Nanobody design against a Rhodobacterales Hedgehog/Intein (Hint) domain-containing protein

Target sequence: MDLETNTAGAAAGGARVDTTQEVTGFCAGTSLMTMDGELPVEHLGAGDRIITRDSGMAVLREVRVRDVELTPIRIKAGSLGHTRPDRDMLIAPDALVHIRDWRAEAMFGARAAMVPARRLIDGEFISPAARTTARVYDLVFDRQHVLYADGLEVASAAV

Starting nanobody, numbered sequentially along the chain: EVQLVESGGGVVQPGGSLRLSCAASGFTDNFLIMYWYRQAAGIERELIARIFITGSTYYVDSVKGRFTISRDNSENTMYLQMNSLRAEDTGLYYCAKEGYGDSDDDLDIWGQGTLVTVSS

A model of the two together, with the target as the first chain:
């Protein structure tokens, strides 16, 4: 099976037209739930104990920091059911969001799904923000987890 | 196997107080997050408060300053202290826990609900 979604991003610098280019990670200013309470992502480091939806507590192995040009997705507080997120937030467009409200059934016929944030755009409560350069944090564990970011359930970096 | 049982609901006058309890039973190693929801007639359930095992809390604006969520991790029990009750607080109150899993069995583990009626 051809994994065309990842090959251009991994294979060649300058393959700029690859439609598989993803921007994931946590934007600066996002707060993560940890065993030490809710902390800004820019304060996290290796060894921190992060609360995950899928596995309980997981130990953070690495934080990768980069400045990247992206079009963040603005998600208004409460717009994703169950009053999530807790406040307005910006999220990378390809960050995977765990949804378990009516959208999961409507879009996928499932009780829950992991969906890129850009797929959640509705033009009113969830919309693209201005294109900008932003500091983005990849939270790396031994395997991918679902974390609580400003109350939203968002995947950590792919391993 | 995991069960949640709410108690403490009843009829109270406006301005009164009630304390709800949610007792969890069954074997589980993951009560990291517990929730209180409420449901008024004809309306979807709404989250009103959330508490993490760390003690961190969240409240919706309509209950901030009036309701206090707390938990006793040694007893696997969560509480909701409701003060300054209003008619709009009338509804069926559910506790819920969010479990984890590597399967689609996720999680909406709910109690049966306890009814709160605020009327004069």
């Amino acid at each position: 099976m051809d994994l065309e979604t990842n090959t251009a991003g991994a294979a060649a610098g300058g393959a700029r037209v690859d439609t598989t280019q993803e921007v994931t990670g946590f934007c600066a200013g996002t707060s993560l739930m940890t065993m030490d309470g809710e902390l800004p992502v820019e304060h996290l480091g290796a060894g921190d104990r992060i609360i995950t939806r899928d596995s309980g507590m997981a130990v953070l192995r690495e934080v990768r920091v980069r400045d990247v040009e992206l079009t963040p997705i603005r998600i208004k507080a409460g717009s994703l059911g169950h009053t999530r997120p807790d406040r307005d937030m910006l999220i990378a467009p390809d960050a995977l969001v765990h949804i378990r409200d009516w959208r999961a059934e409507a879009m996928f016929g499932a009780r829950a799904a992991m969906v890129p944030a850009r797929r959640l755009i509705d033009g009113e409560f969830i919309s693209p923000a201005a294109r900008t350069t932003a500091r983005v944090y990849d939270l790396v564990f031994d395997r991918q987890h679902v974390l609580y970011a400003d109350g939203l359930e968002v995947a950590s970096a792919a391993v | 196997e995991v069960q949640l049982v709410e108690s403490g609901g009843g009829v109270v006058q406006p301005g009164g107080s009630l304390r709800l309890s949610c007792a969890a039973s069954g074997f589980t190693d993951n009560f990291l997050i517990m929730y209180w929801y409420r449901q008024a007639a004809g309306i979807e359930r709404e989250l009103i408060a959330r508490i993490f095992i760390t003690g961190s809390t969240y409240y919706v604006d309509s209950v901030k300053g009036r309701f206090t969520i707390s938990r006793d991790n040694s007893e696997n029990t969560m509480y909701l202290q409701m003060n300054s009750l209003r008619a709009e607080d009338t509804g069926l109150y559910y506790c819920a826990k969010e479990g984890y899993g590597d399967s689609d069995d996720d999680l909406d583990i709910w109690g049966q609900g306890t009814l709160v009626t605020v009327s004069s």

All structures and binding outcomes here were computed, and none was measured.

1. The first mutant carried D104P in the binder's CDR3, where D104 had no steady contact with the target. Predicted binding was essentially unchanged, and the starting design remained the incumbent. The proline grazed target H98 and A112, while binder D106 lost its salt bridge to target R111. The loop seemed able to accept a more rigid residue here at little net cost.

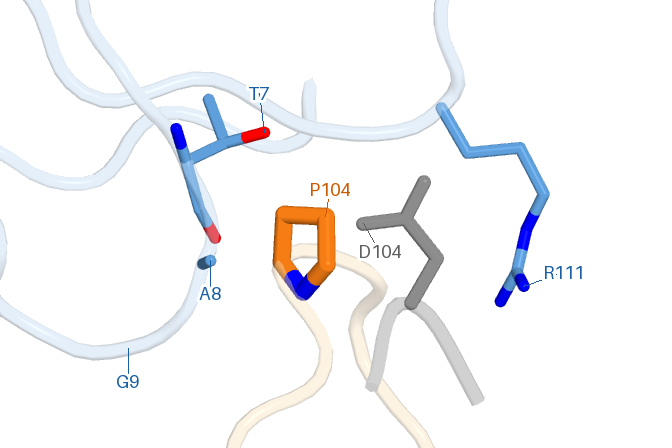
Binder swap D104P with target T7, A8, G9 and R111, showing the old side chain in gray, the new one in orange and target residues in blue. Only one of the repeated predictions is pictured each time, with dashes for its possible hydrogen bonds; the description keeps to bonds found in a majority of the models.

2. I33T+D105A+D108N changed CDR1 and CDR3 together. Binder I33 had rested against target Y148, D105 had brushed target R111, and D108 had formed a salt bridge with target R100. The combination was predicted to impair binding severely, and no reliable bound arrangement emerged. Losing hydrophobic packing along with two negative charges near target arginines could explain this, but no single swap could be blamed.

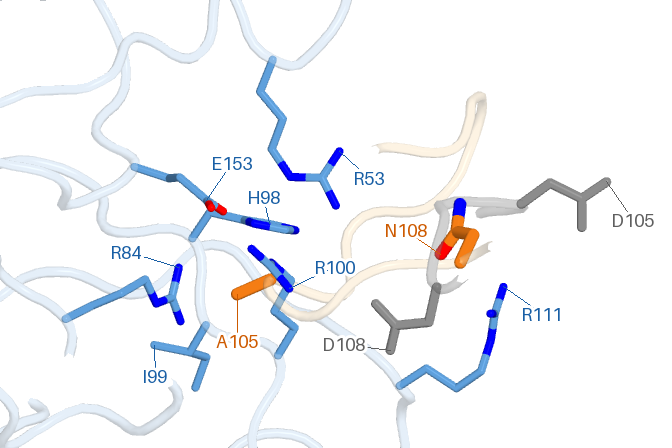
D105A and D108N overlaid on the incumbent's pose, with target residues including R53, H98, R100 and R111.

3. G101H added a side chain to a CDR3 glycine that had only skimmed target D54. The swap made little difference to predicted binding and was not kept. The histidine found no steady partner, which suggested that the position had room for a larger residue but offered this one nothing to hold.

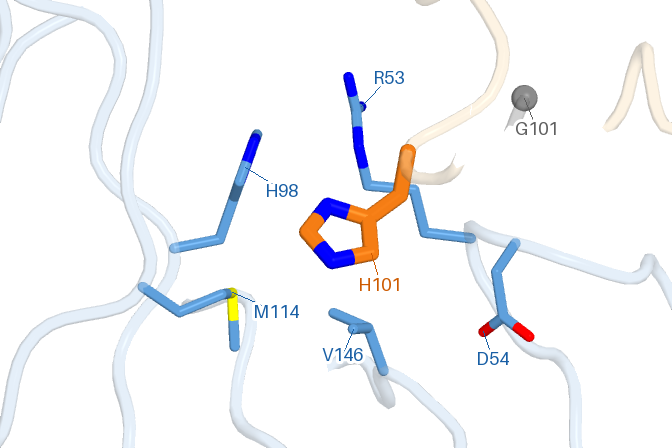
G101H with target R53, D54, H98, M114 and V146, the old binder overlaid on the new pose.

4. In R50N+Y100R+G101E, the replaced residues were R50 in CDR2, which had a salt bridge to target D86, and two in CDR3: Y100, which lay against target D54 and S55, and G101, which lightly touched target D54. This mutant was predicted to impair binding greatly and could not be placed on the target with confidence. Neutral asparagine could not replace the charge pairing of R50, a plausible cause, although the two new CDR3 charges may also have contributed.

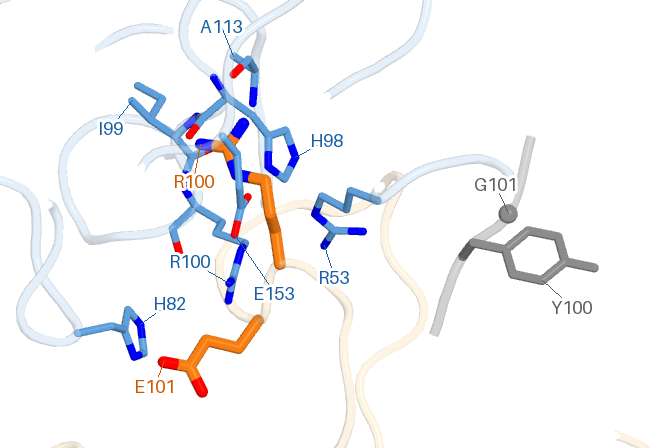
Y100R and G101E overlaid on the incumbent's pose, with target residues including R53, H98, R100 and E153.

5. R50S+S56T+G101F again replaced the binder's partner for target D86, together with S56, which sat against target M33, and the glycine beside target D54. A large impairment of binding was predicted, with no dependable model of the complex. This mutant and the previous one had both altered binder positions 50 and 101. Since G101H had been tolerated, suspicion fell mainly on the loss of R50.

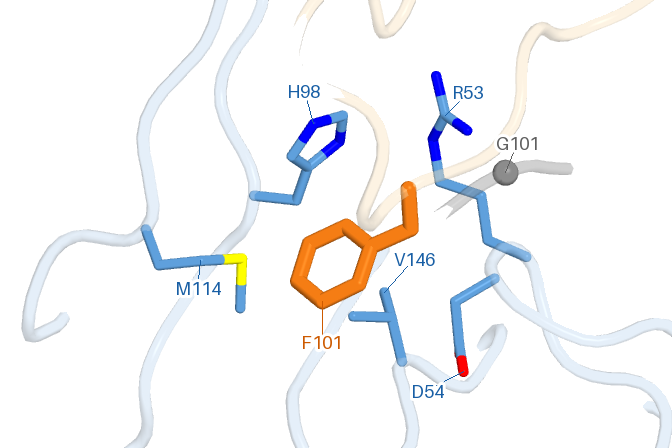
G101F overlaid on the incumbent's pose, with target R53, D54, H98, M114 and V146.

6. L107E put an acid in CDR3 where the leucine had made glancing contact with target R53 and R100. Predicted binding stayed level, so the incumbent stood. The glutamate formed a salt bridge with target R111, but binder D106 lost its own bridge to that arginine. One charge pair had apparently been traded for another.

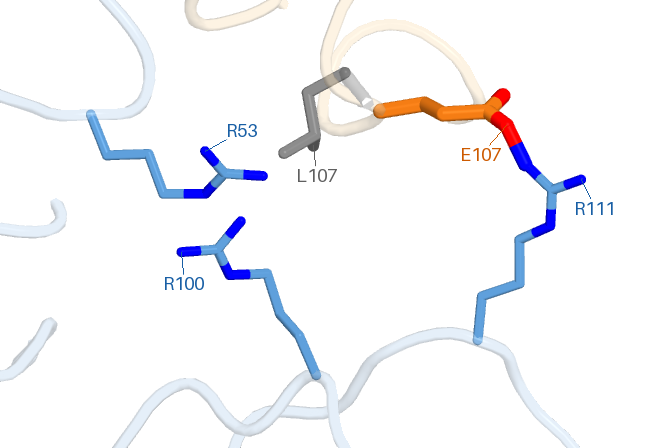
L107E with target R53, R100 and R111.

7. R50S alone replaced the CDR2 arginine that paired with target D86. It was predicted to impair binding sharply, leaving no convincing bound pose. This swap was therefore enough to account for the result of mutant 5. Serine and asparagine are both short and uncharged, so the position probably needed the reach and positive charge of arginine to engage the target's aspartate.

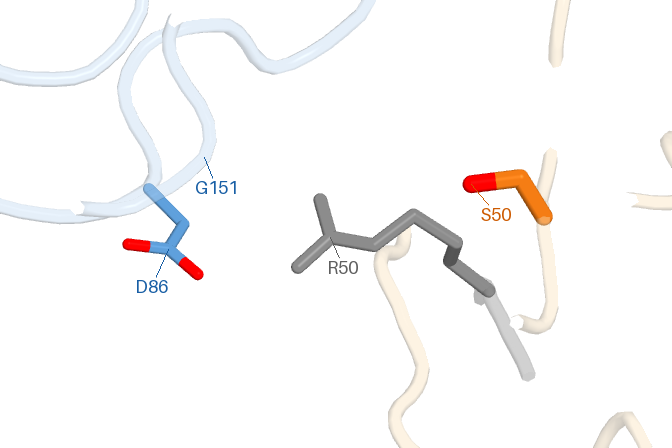
R50S with target D86 and G151.

8. I33D+I53T+S56G altered three packing residues in CDR1 and CDR2, which had met target Y148, M35 and M33, respectively. Together the swaps were predicted to impair binding heavily, and the binder's placement became uncertain. Their effects could not be separated. An acid, a small polar residue and a glycine were probably a poor match for this aromatic and methionine-rich patch, where burying a charge would be especially costly.

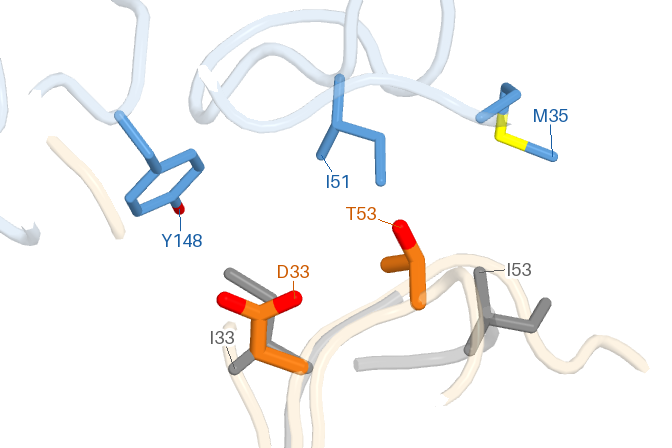
I33D and I53T overlaid on the incumbent's pose, with target M35, I51 and Y148.

9. Y100I exchanged the CDR3 ring lying against target D54 and S55 for a branched aliphatic side chain. Binding was predicted to be about the same, and the swap was set aside. The isoleucine made only faint contact with target R53, D54 and S55, and the bridge from binder D106 to target R111 disappeared again. Neither the ring nor that bridge appeared essential.

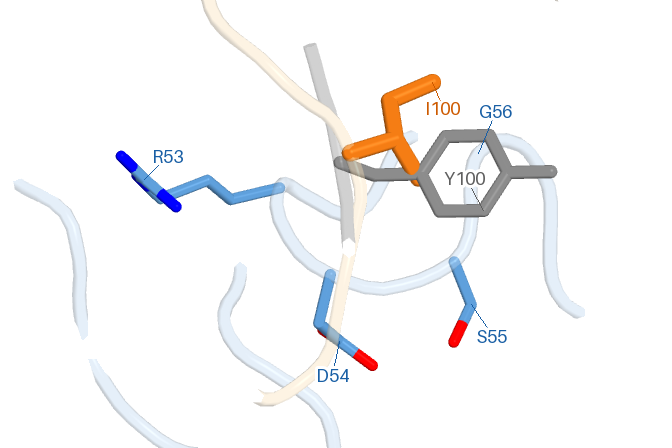
Y100I with target R53, D54, S55 and G56.

10. G99Y replaced a CDR3 glycine that had a backbone hydrogen bond with target R53. The mutant roughly matched the incumbent in predicted binding and did not displace it. The hydrogen bond was gone, and the tyrosine merely brushed the same arginine. Either the bond had been worth little or the light new contact made up for it.

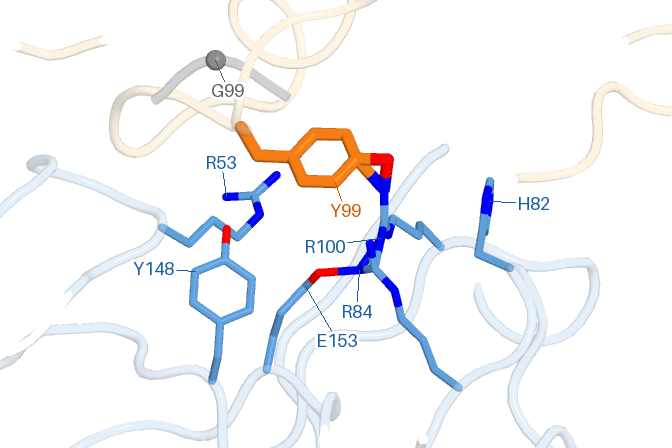
G99Y with target residues including R53, R100, Y148 and E153.

11. I53L moved the branch point of the CDR2 side chain resting on target M35. No appreciable change in binding was predicted, and I53 was retained. Leucine packed against the same methionine, suggesting that this contact accepted either shape of a similarly sized hydrophobic residue.

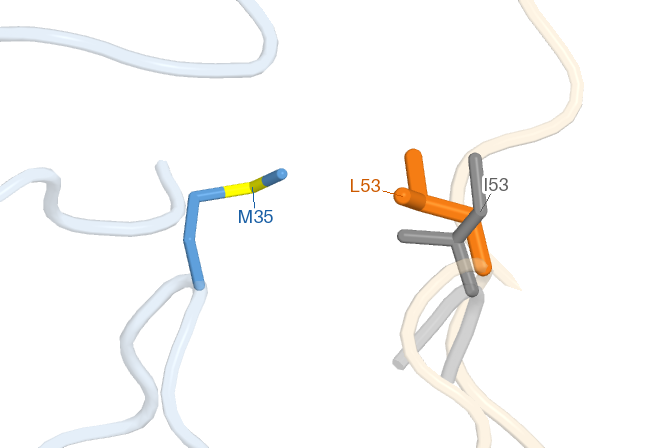
I53L with target M35.

12. N30L changed a CDR1 asparagine that had grazed target S55 and G56. Predicted binding hardly moved, leaving the starting design as the incumbent. The leucine had no lasting contact with the target. Position 30 probably lay at the rim of the interface, where the added hydrophobic surface had nothing to cover.

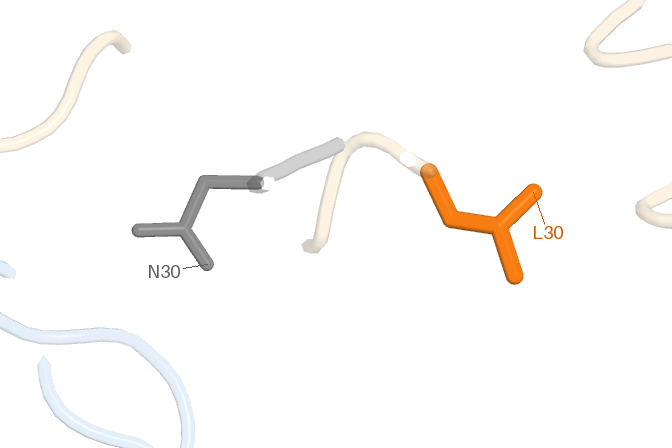
N30L, the old binder overlaid on the new pose, with no target residue near enough to draw.

13. Y100F+D104P+D106Y made three swaps in CDR3. Y100 had packed against target D54 and S55, D104 had lacked a steady partner, and D106 had paired with target R111. This mutant was predicted to improve binding and became the incumbent, carrying all three swaps forward. F100 only skimmed target D54 and P104 made no steady contact, but Y106 settled against target R53, D54, H98 and V146 and made a backbone hydrogen bond with R53. Trading a dispensable salt bridge for broad aromatic packing was the likeliest explanation, though this mutant alone could not assign the credit.

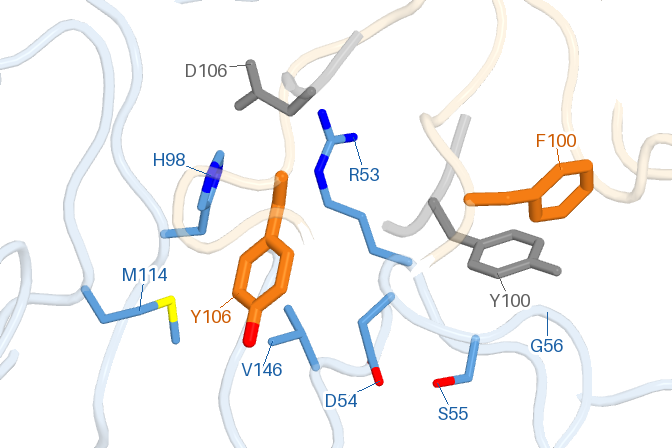
D106Y and Y100F with target residues including R53, D54, S55, H98 and V146.

14. S56N+D102E+L107M was built on the new incumbent, in which S56 of CDR2 lay against target M33, while in CDR3 D102 brushed target R143 and L107 leaned on target R111. The swaps were predicted to impair binding, though with some doubt, and were dropped. N56 kept its packing, E102 grazed target D54, and M107 had no steady contact. Elsewhere, binder Y58 gained a hydrogen bond to target T83 while binder L47 lost its packing there. The lost leucine contacts may have outweighed the new bond, but no individual swap was isolated.

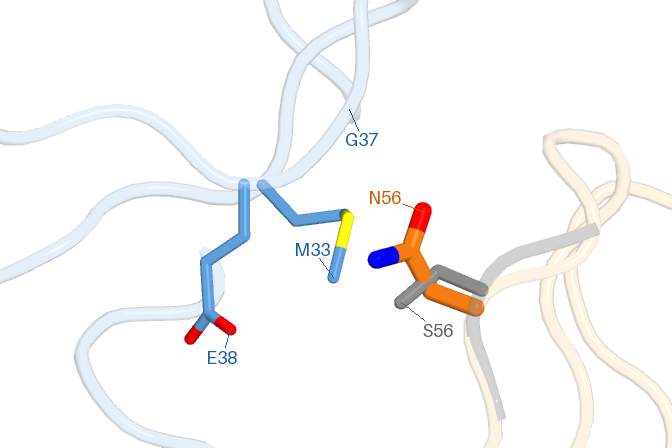
S56N with target M33, G37 and E38.

15. D105K reversed the charge of a CDR3 residue that had no steady target contact in the incumbent. It was predicted to impair binding by a wide margin. The lysine had no steady contact either, so direct interactions did not explain the result. One possibility was longer-range repulsion, since CDR3 faced target R53, R100 and R111. Another was a change in the loop's preferred shape.

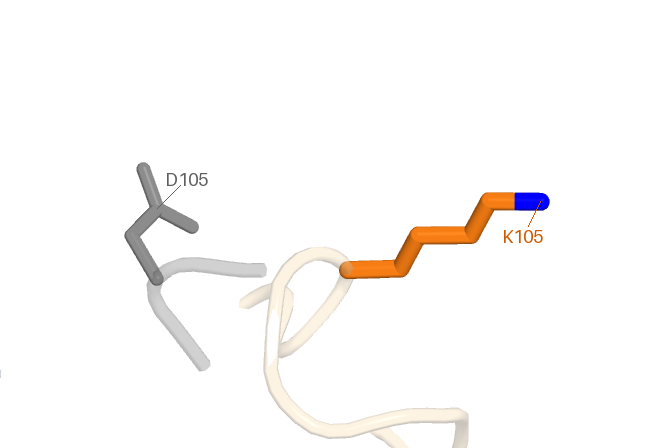
D105K, the old binder overlaid on the new pose, with no target residue near enough to draw.

16. Y58F removed the hydroxyl from a CDR2 ring that packed against target T83 and D86. The swap was predicted to improve binding, and this mutant took over as the incumbent. Phenylalanine kept both partners, so its contacts gave no clear reason for the gain. The ring may have supplied the useful packing, while the hydroxyl had been partly shielded from water without a steady hydrogen bond in return.

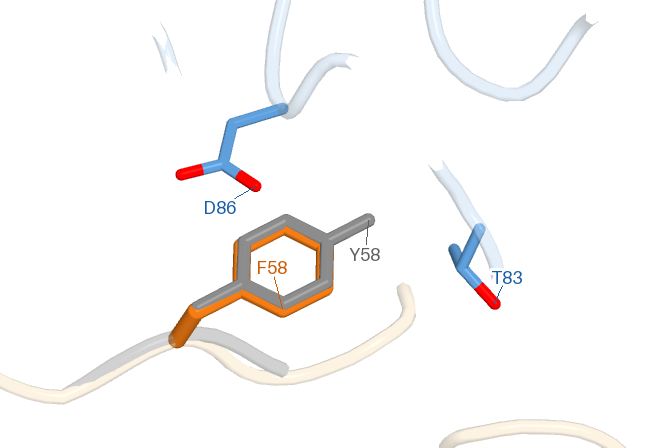
Y58F with target T83 and D86.

17. I33F enlarged the CDR1 residue that sat against target I51 and Y148 in the incumbent. It was predicted to impair binding drastically, and no trustworthy complex was obtained. Hydrophobic character alone was apparently insufficient, perhaps because the ring was too bulky for the space. A need for a snug aliphatic fit would also agree with the threonine and aspartate mutants, although both had carried other swaps.

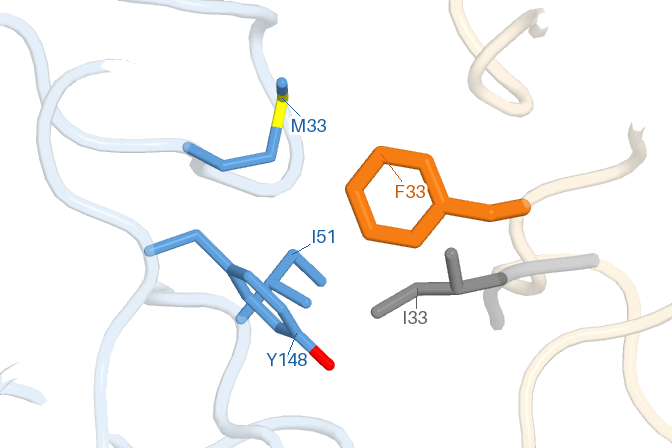
I33F with target M33, I51 and Y148.

18. Y106D restored the starting aspartate in CDR3, replacing the tyrosine that had a backbone hydrogen bond with target R53 and packed against target R53, D54, H98 and V146. The reversal was predicted to impair binding, and the incumbent stayed. The aspartate made no steady contact, not even its former bridge to target R111. Because F100 and P104 were still present, this isolated a contribution from Y106 and supported its packing as a source of the gain in mutant 13.

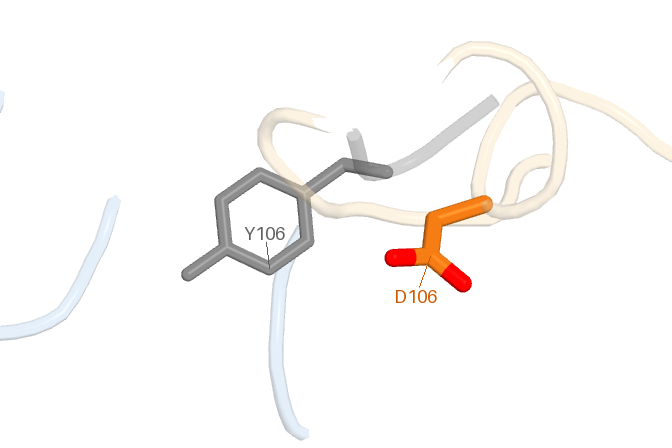
Y106D, the old binder overlaid on the new pose, with no target residue near enough to draw.

The best design overall was mutant 16, which differed from the start by Y58F+Y100F+D104P+D106Y. Together these swaps were predicted to improve binding greatly, and the interface was modelled with confidence.

Final sequence: EVQLVESGGGVVQPGGSLRLSCAASGFTDNFLIMYWYRQAAGIERELIARIFITGSTFYVDSVKGRFTISRDNSENTMYLQMNSLRAEDTGLYYCAKEGFGDSPDYLDIWGQGTLVTVSS

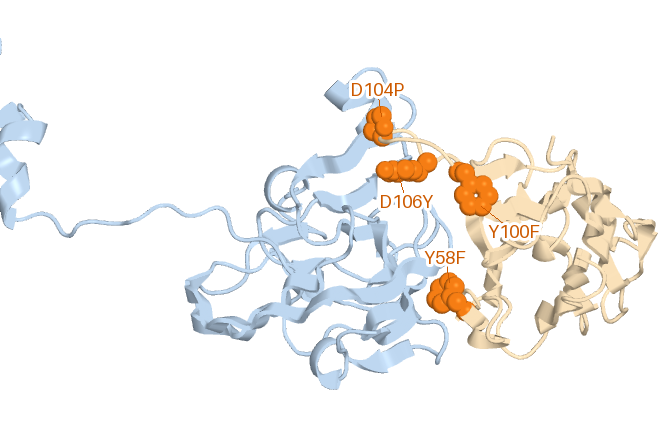
The whole final complex, with the target in pale blue, the binder in pale orange and the side chains that differ from the start as orange spheres.

The predictions favored a binder that combined a specific charge pair with closely fitted hydrophobic packing. The charge pair joined binder R50 to target D86. The packing centered on target M33, M35, I51 and Y148, covered by binder I33, F52, I53, T54 and S56. Isoleucine was preferred at position 33, whereas position 53 accepted leucine equally well. Phenylalanine was favored over tyrosine at binder position 58, against target T83 and D86. Framework residues Y37, L47 and V60 covered target H82 and T83, but like F52 and T54 they were never swapped, so their importance was inferred from contacts alone.

In CDR3, the predictions favored tyrosine over aspartate at position 106, spread across target R53, D54, H98 and V146. The best design also kept L107 against target R111 and an acid, D108, paired with target R53 and R100, although D108 was never changed alone. Binder positions 30, 99, 100, 101, 104 and 107 each tolerated a single swap in the starting design without predicted gain. The changes that the predictions disfavored were a short neutral residue at 50, a bulky ring or possibly a polar residue at 33, a lysine at 105, and a return to aspartate at 106.